Designing a nanobody against a DUF5655 domain protein

The chemical problem at this site is one of mixed surfaces. The target, a DUF5655 domain-containing protein from a Flavobacteriales bacterium, displays aromatic and aliphatic side chains on its strands, beside loops rich in charged and polar groups. A binder has to contend with both.

Target sequence: MALVDDWPDVRWEFASGSFMAKVPTTFLRVRPRSRDVQVTFMLDRVVDEFPVTEHIQQSARRVAHAVHVDDPAQVDGQLLNWLREAHALCRR

Starting nanobody: DVQLQASGGGSVQAGGSLRLSCVASQNIFSFLYMGWYRQVPGSQRERVALIFNKLIAYAGSVEGRFTISRDNAKNSIYLQMNNLKPEDSAVYYCRARARGDYWGQGTQVTVSS

Predicted complex (target, then binder):
């Protein structure tokens, strides 16, 4: 059941209200909030399509993307594919 | 209204294992997330593990030693705690976030050197 937990070299850290997955840089942040869960992931490209609600260029090759989840069904195949991409990116 | 019943705490020697259980009074598959928290007297509750659909996250201090799991048929989540250390001693609470924010009553874990 631990999809990301089965991925190679993932280390988890809790800080500033967030669970952060690192390989060794952070590729995924999960921040539980009162009305939703903010899921942030790193890509080397801009994704400007639903359900991404915001993205921030952090460097030339890193764009942080956020999805706000208020229904567990929103953790779907598309989101998981983006997280796999982020994992591969931040490993190298 | 959701009722959460946590159990499985106890006393063990360092290096030992415990398995915590949390049973909800209704189906959990529609909950936004569930998790385990712990509290040492005089401190705020700390997030230990989160289960959020297919995503699972851990505090760094427990990664590799603790495993959260879910059984939707039994409306339960679990925390398998291996290689326990004295610093893991705390009251452990399960939490469910659905329409409301629900907490179990806690279960004491005590790890002796």
């Amino acid at each position: 059941m631990a999809l990301v937990d089965d991925w190679p070299d993932v280390r988890w850290e809790f800080a500033s209200g967030s669970f952060m997955a690192k390989v060794p840089t952070t590729f995924l942040r999960v921040r539980p909030r009162s009305r939703d869960v903010q899921v942030t992931f790193m890509l080397d490209r801009v994704v400007d399509e639903f359900p991404v609600t915001e993205h921030i260029q952090q460097s030339a090759r890193r764009v942080a993307h956020a999805v706000h989840v208020d229904d567990p069904a929103q953790v779907d195949g598309q989101l998981l594919n983006w997280l796999r991409e982020a994992h591969a990116l931040c490993r190298r | 209204d959701v009722q959460l019943q946590a159990s499985g705490g106890g006393s063990v020697q360092a290096g030992g294992s415990l398995r915590l259980s949390c049973v909800a009074s209704q189906n959990i598959f529609s909950f936004l997330y569930m998790g385990w928290y712990r509290q040492v007297p005089g401190s705020q509750r700390e997030r230990v593990a989160l289960i959020f659909n297919k995503l699972i996250a851990y505090a760094g201090s427990v990664e590799g030693r603790f495993t959260i799991s879910r059984d939707n048929a039994k409306n339960s989540i679990y925390l398998q705690m291996n290689n326990l250390k004295p610093e893991d001693s705390a009251v452990y609470y399960c939490r469910a976030r659905a329409r409301g924010d629900y907490w179990g009553q806690g279960t004491q874990v005590t790890v002796s050197s």

Numbering runs sequentially along each chain and follows no antibody scheme. Every structure and every verdict on binding here is computed, not measured. Each trial alters the incumbent, the best design so far, and its changes carry forward only if it ranks higher.

1. Q: What do p.Leu32Lys in CDR1 and p.Leu50Gln in CDR2 do? A: Predicted binding is reduced. Binder Leu32 lies against target Asp36, Val37 and Val69 through Asp71, while Leu50 covers target Phe19 and Pro32. The variant cannot be placed reliably, but polar replacements plausibly suit the greasy parts of these patches poorly.

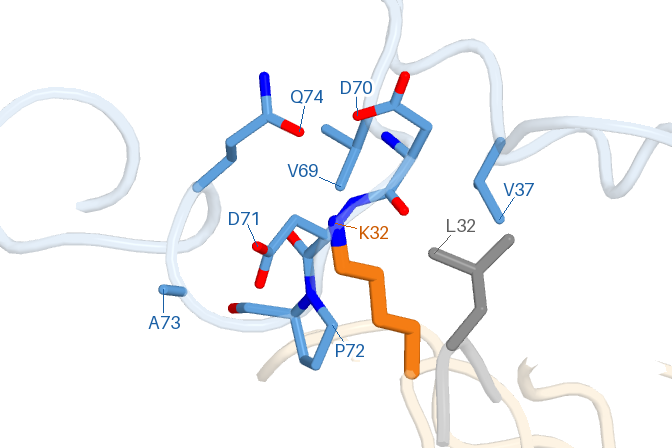
Binder p.Leu32Lys overlaid on the incumbent's pose near target Val37, Val69 and Asp70, with the old side chain gray, the new orange and target residues blue. Here and below, any dashes link polar atoms that lie close in one sampled model; a bond that most other predictions lack is treated as absent in the text.

2. Q: How about p.Leu32Pro with p.Asn53Ser in CDR2? A: The pair ranks lower. Binder Asn53 hydrogen-bonds to the backbone of target Pro72 and Val75. Serine may fall short and proline may distort CDR1, though no dependable pose confirms either idea.

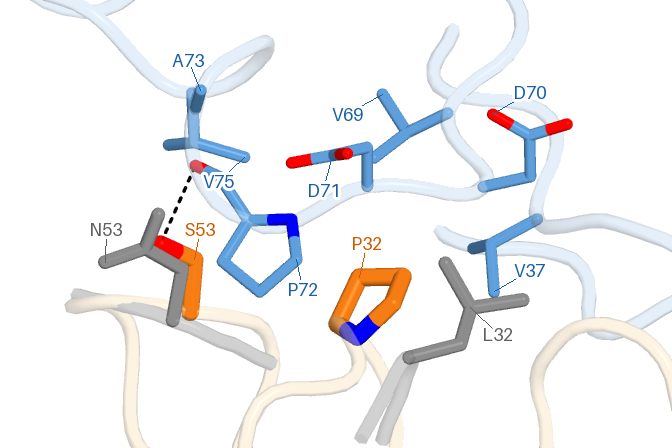
Binder p.Leu32Pro and p.Asn53Ser with target Val69, Pro72 and Val75.

3. Q: What follows from p.Tyr33Phe and p.Lys54Phe? A: They are predicted to diminish binding. Binder Tyr33 rests on target Pro32 and Val37, whereas Lys54 only grazes the target's N-terminus and Leu80. With the new placement uncertain, the contacts offer no explanation.

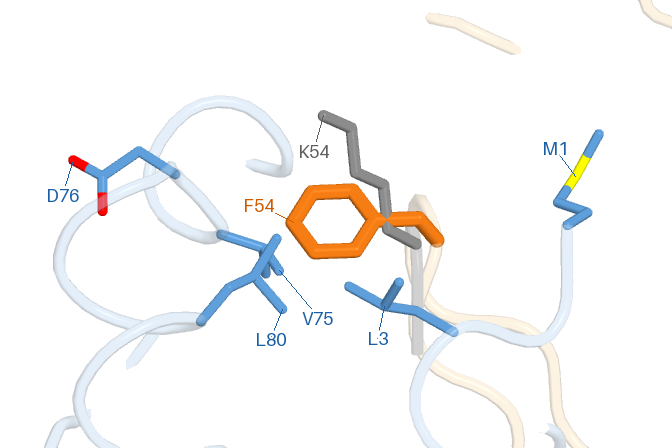
Binder p.Lys54Phe overlaid on the incumbent's pose near target Met1, Leu3 and Leu80.

4. Q: Suppose CDR2 takes p.Leu50Val and p.Phe52Pro? A: This is predicted to be damaging. Binder Phe52 sits among target valines 37, 39, 69 and 75. No trustworthy pose emerges; smaller side chains may cover too little, or proline may strain the loop.

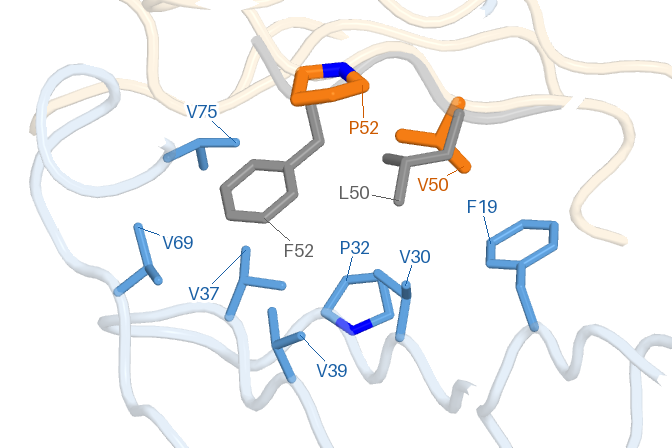
Binder p.Leu50Val and p.Phe52Pro overlaid on the incumbent's pose near target Phe19, Pro32 and Val37.

5. Q: What of p.Phe31Leu with p.Tyr58Trp? A: Predicted binding is improved, and both changes enter the incumbent. Binder residue 31 only brushes target Pro72 either way. Binder Tyr58 makes marginal contact, but Trp58 settles against target Trp12, Phe14 and Phe19. Elsewhere, binder Lys54 gains target Met1 and Val75, while binder Arg47 loses a hydrogen bond. The larger ring may suit the aromatic patch, though neither change is tested alone.

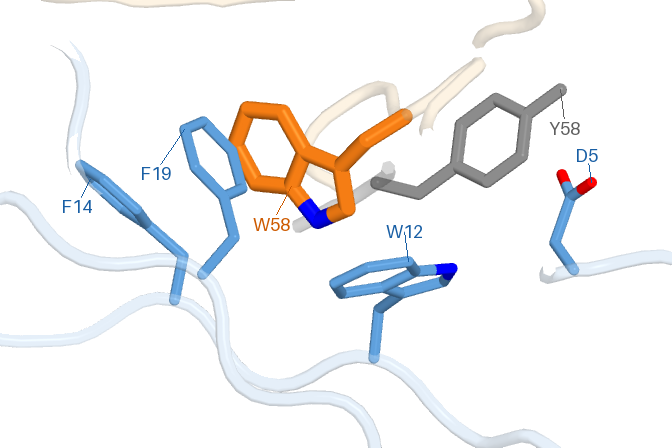
Binder p.Tyr58Trp with target Trp12, Phe14 and Phe19.

6. Q: How do p.Leu31Tyr and p.Phe52Leu fare? A: They rank lower. In the incumbent, binder Phe52 meets target Val30, Val37 and Val69, and binder Leu31 is peripheral. Leucine keeps position 52 hydrophobic, and without a reliable pose the cause stays unclear.

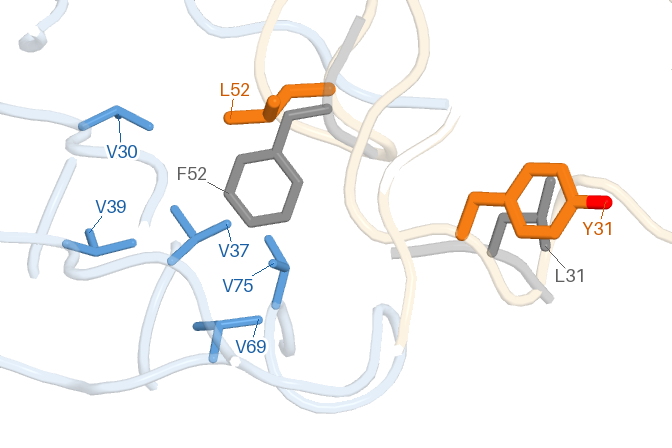
Binder p.Leu31Tyr and p.Phe52Leu with target Val30, Val37 and Val69.

7. Q: And p.Tyr33Phe with p.Ala57Ser? A: Predicted binding is greatly reduced. A hydroxyl leaves the ring lying on target Pro32 and Val37, and another appears where binder Ala57 skims target Leu3 and Asp5. The variant's placement is too doubtful to show which matters.

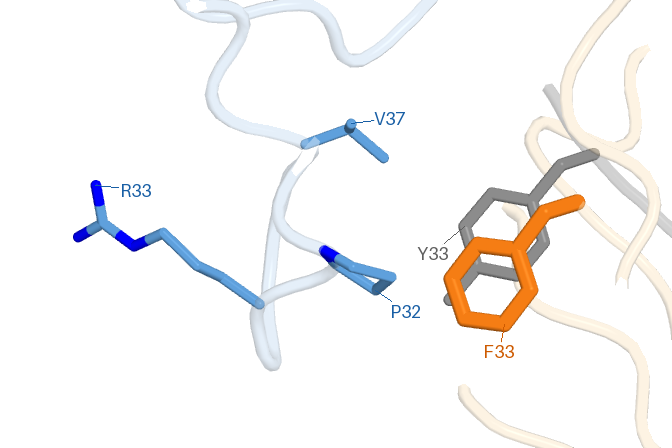
Binder p.Tyr33Phe with target Pro32, Arg33 and Val37.

8. Q: What happens with p.Phe52Val and, in CDR3, p.Arg97Asn? A: They are predicted to boost binding greatly, and both join the incumbent. The nanobody shifts, and its residue 52 leaves the target's valines for Phe19. Binder Asn97 keeps the hydrogen bond to target Ser34's backbone without arginine's packing. Binder Tyr33 gains a hydrogen bond to target Arg33's backbone, and binder Leu50 and Leu55 reach target Phe14 and Trp12 respectively. Some contacts vanish, but the smaller pair may permit a better overall fit.

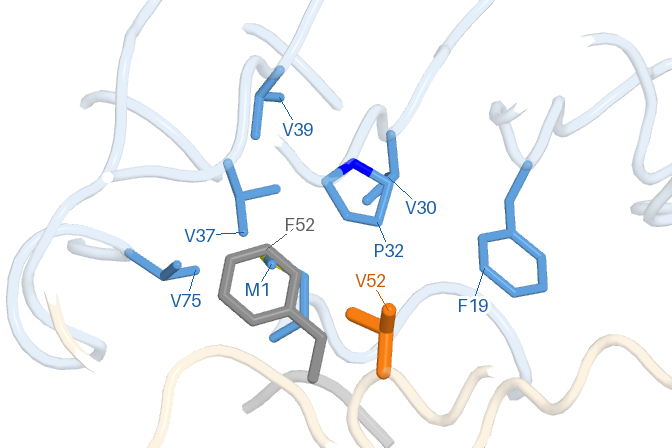
Binder p.Phe52Val with target Phe19, Val30 and Val37.

9. Q: What if p.Leu32Val accompanies the reversal p.Asn97Arg? A: The design ranks far lower. Binder Leu32 spans target Asp36 and Val69 through Pro72; valine retains only Asp70. Arginine again leans on target Ser34, the pose moves, and CDR2 loses contacts with target Trp12, Phe14 and Phe19. Shorter reach at 32 or added bulk at 97 could be responsible.

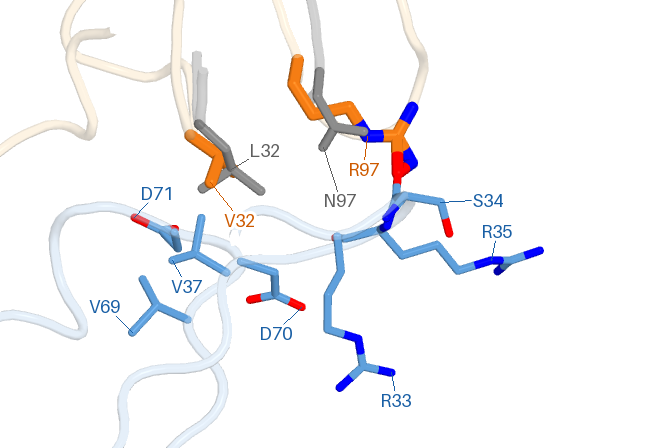
Binder p.Leu32Val and p.Asn97Arg with target Ser34, Val69 and Asp70.

10. Q: Where do p.Leu31Ile and p.Tyr33His lead? A: They are predicted to be severely damaging. Binder residue 31 stays marginal. Binder His33 keeps the hydrogen bond and its contact with target Pro32, but no longer packs against target Arg33 or Val37. The smaller, more polar ring probably covers this surface less well.

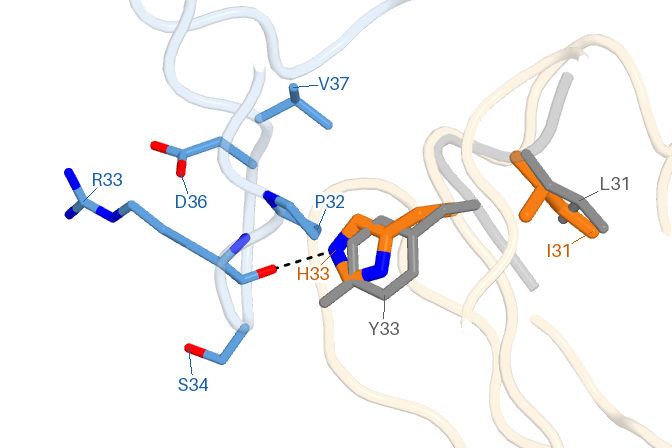
Binder p.Leu31Ile and p.Tyr33His with target Pro32, Arg33 and Val37.

11. Q: What about p.Ser30Arg with p.Tyr33Phe? A: Predicted binding is essentially unchanged, so the incumbent stays. Binder residue 30 hardly meets the target in either form. Binder Phe33 loses the hydrogen bond yet still covers target Pro32, Arg33 and Val37, suggesting that the ring matters more here than the hydroxyl.

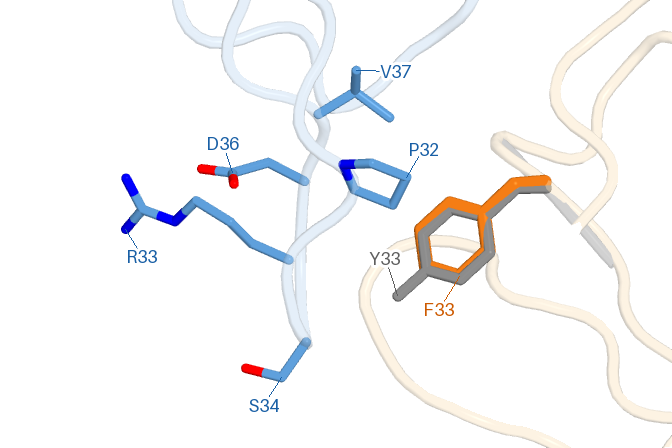
Binder p.Tyr33Phe beside target Pro32, Arg33 and Val37.

12. Q: How does p.Phe29Ser with p.Trp58Val compare? A: It ranks lower. Binder residue 29 remains at the fringe. Trp58 has no stable target partner in this incumbent, while Val58 touches target Trp12. However, the nanobody moves, and its Leu55 and Ala57 lose target Phe19 and Phe14 respectively, which may outweigh the new contacts.

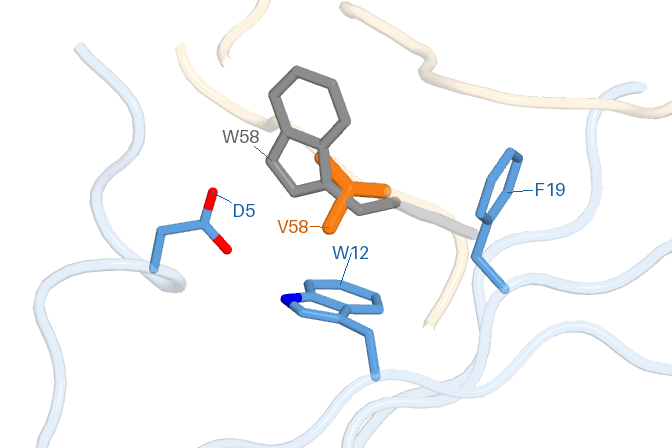
Binder p.Trp58Val near target Trp12 and Phe19, with the old binder overlaid on the new pose.

13. Q: And if p.Trp58Val comes with p.Leu32Pro? A: Predicted binding is sharply reduced, with no credible pose. Proline may disrupt binder Leu32's broad contact around target Asp70, although an indirect effect of replacing binder Trp58 is also possible.

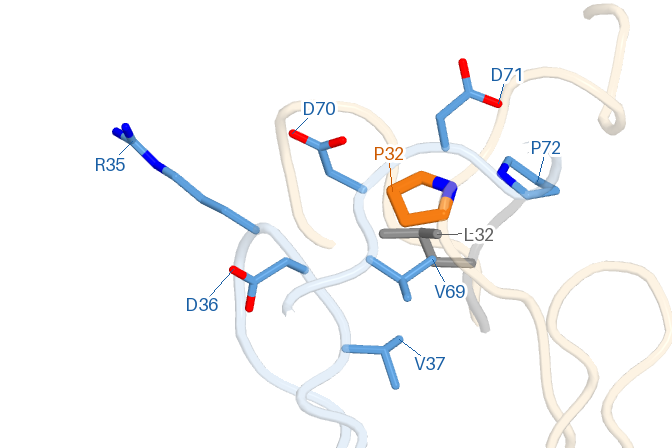
Binder p.Leu32Pro with target Asp36, Val69 and Asp70.

14. Q: What does pairing p.Tyr33Phe with p.Trp58Val give? A: It is predicted to diminish binding greatly. Binder Phe33 loses both packing and hydrogen bonding with target Arg33, and binder Val58 finds no lasting partner. Since phenylalanine is tolerated in trial 11, suspicion falls on valine or the combination, though contacts at 58 do not explain it.

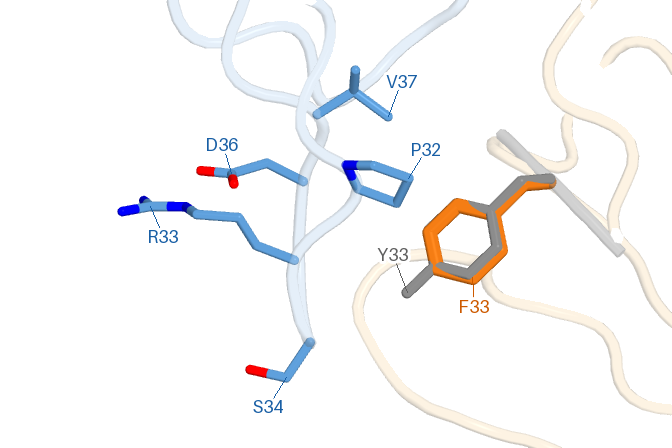
Binder p.Tyr33Phe near target Pro32, Arg33 and Val37.

15. Q: What comes of p.Phe29Met and p.Arg99His? A: They are predicted to be damaging. Binder residue 29 still only grazes target Pro72. In CDR3, His99 keeps a backbone hydrogen bond to target Arg35 and packing with target Asp70, but lacks arginine's salt bridge and hydrogen bond to that aspartate. Shorter and mostly neutral, histidine is probably a poorer partner for it.

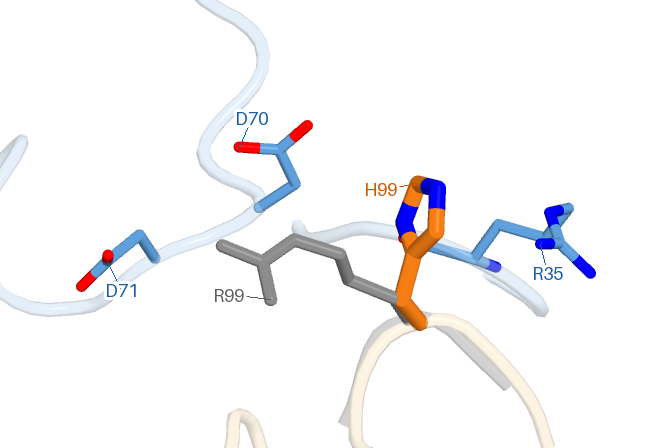
Binder p.Arg99His with target Arg35, Asp70 and Asp71.

16. Q: How do p.Ser30Trp and p.Leu55Ile turn out? A: They are predicted to be tolerated, without displacing the incumbent. Binder residue 30 stays peripheral. Binder residue 55 trades target Trp12 and Phe19 for target Val75 and a backbone hydrogen bond with target Val4. Gains and losses appear to balance.

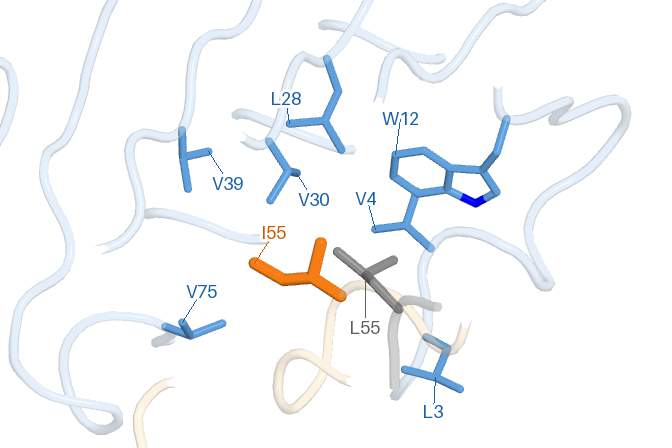
Binder p.Leu55Ile near target Val4, Trp12 and Val75, with the old binder overlaid on the new pose.

17. Q: What is the effect of p.Leu31Pro with p.Arg99Tyr? A: The design ranks far lower. Binder Pro31 makes no consistent contact, and binder Tyr99 merely brushes target Asp71, giving up target Arg35 and Asp70. The pose shifts, and binder Gly100 loses its backbone hydrogen bond with target Ser34. Losing this polar network is a likely cause, though proline may contribute.

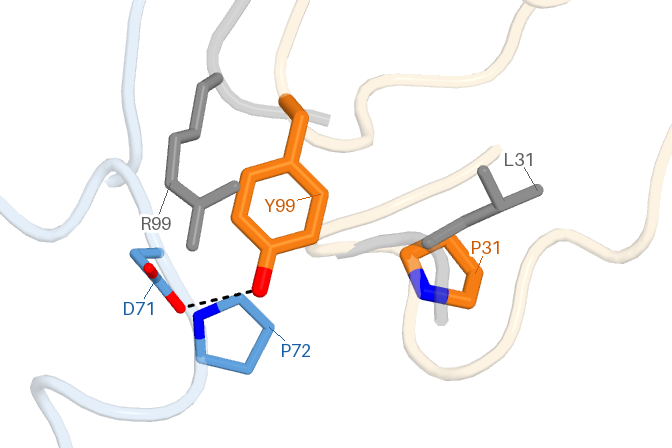
Binder p.Leu31Pro and p.Arg99Tyr near target Asp71 and Pro72, with the old binder overlaid on the new pose.

The best design comes from trial 8 and carries p.Phe31Leu, p.Phe52Val, p.Tyr58Trp and p.Arg97Asn. It ranks far higher than the start, with a moderately confident predicted interface.

Final sequence: DVQLQASGGGSVQAGGSLRLSCVASQNIFSLLYMGWYRQVPGSQRERVALIVNKLIAWAGSVEGRFTISRDNAKNSIYLQMNNLKPEDSAVYYCRANARGDYWGQGTQVTVSS

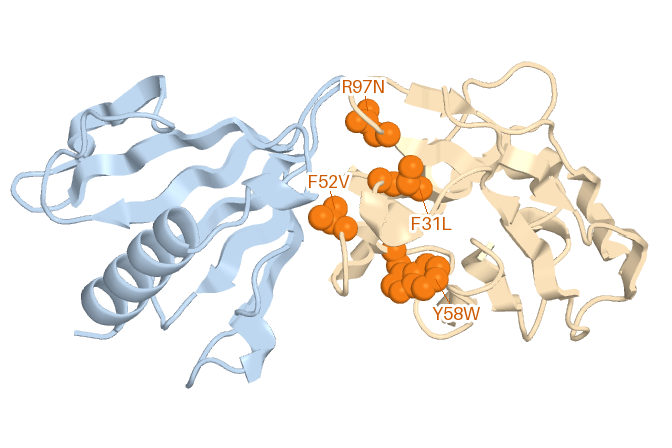
The final complex, with the target pale blue, the binder pale orange and side chains differing from the start as orange spheres.

What, then, does this target want? The predictions favor compact hydrophobic side chains in CDR2, with binder Leu50, Val52, Leu55 and Ala57 covering target Trp12, Phe14 and Phe19. In CDR1 they favor leucine at 32, reaching along target Val69 through Pro72, and a six-membered aromatic ring at 33, over target Pro32 and Val37. On the polar side, the favored model pairs binder Arg99 with target Asp70 and binder Lys54 with target Asp5, while binder Asn97 and Gly100 hydrogen-bond to target Ser34's backbone.

Binder position 30 appears permissive, whereas tryptophan at 58 seems worth keeping despite its lack of steady contact. The predictions disfavor proline at binder positions 31, 32 and 52, a shorter or charged residue at 32, histidine at 33, valine at 58 and the loss of arginine at 99. Because every trial pairs two changes, each single-position preference remains an inference.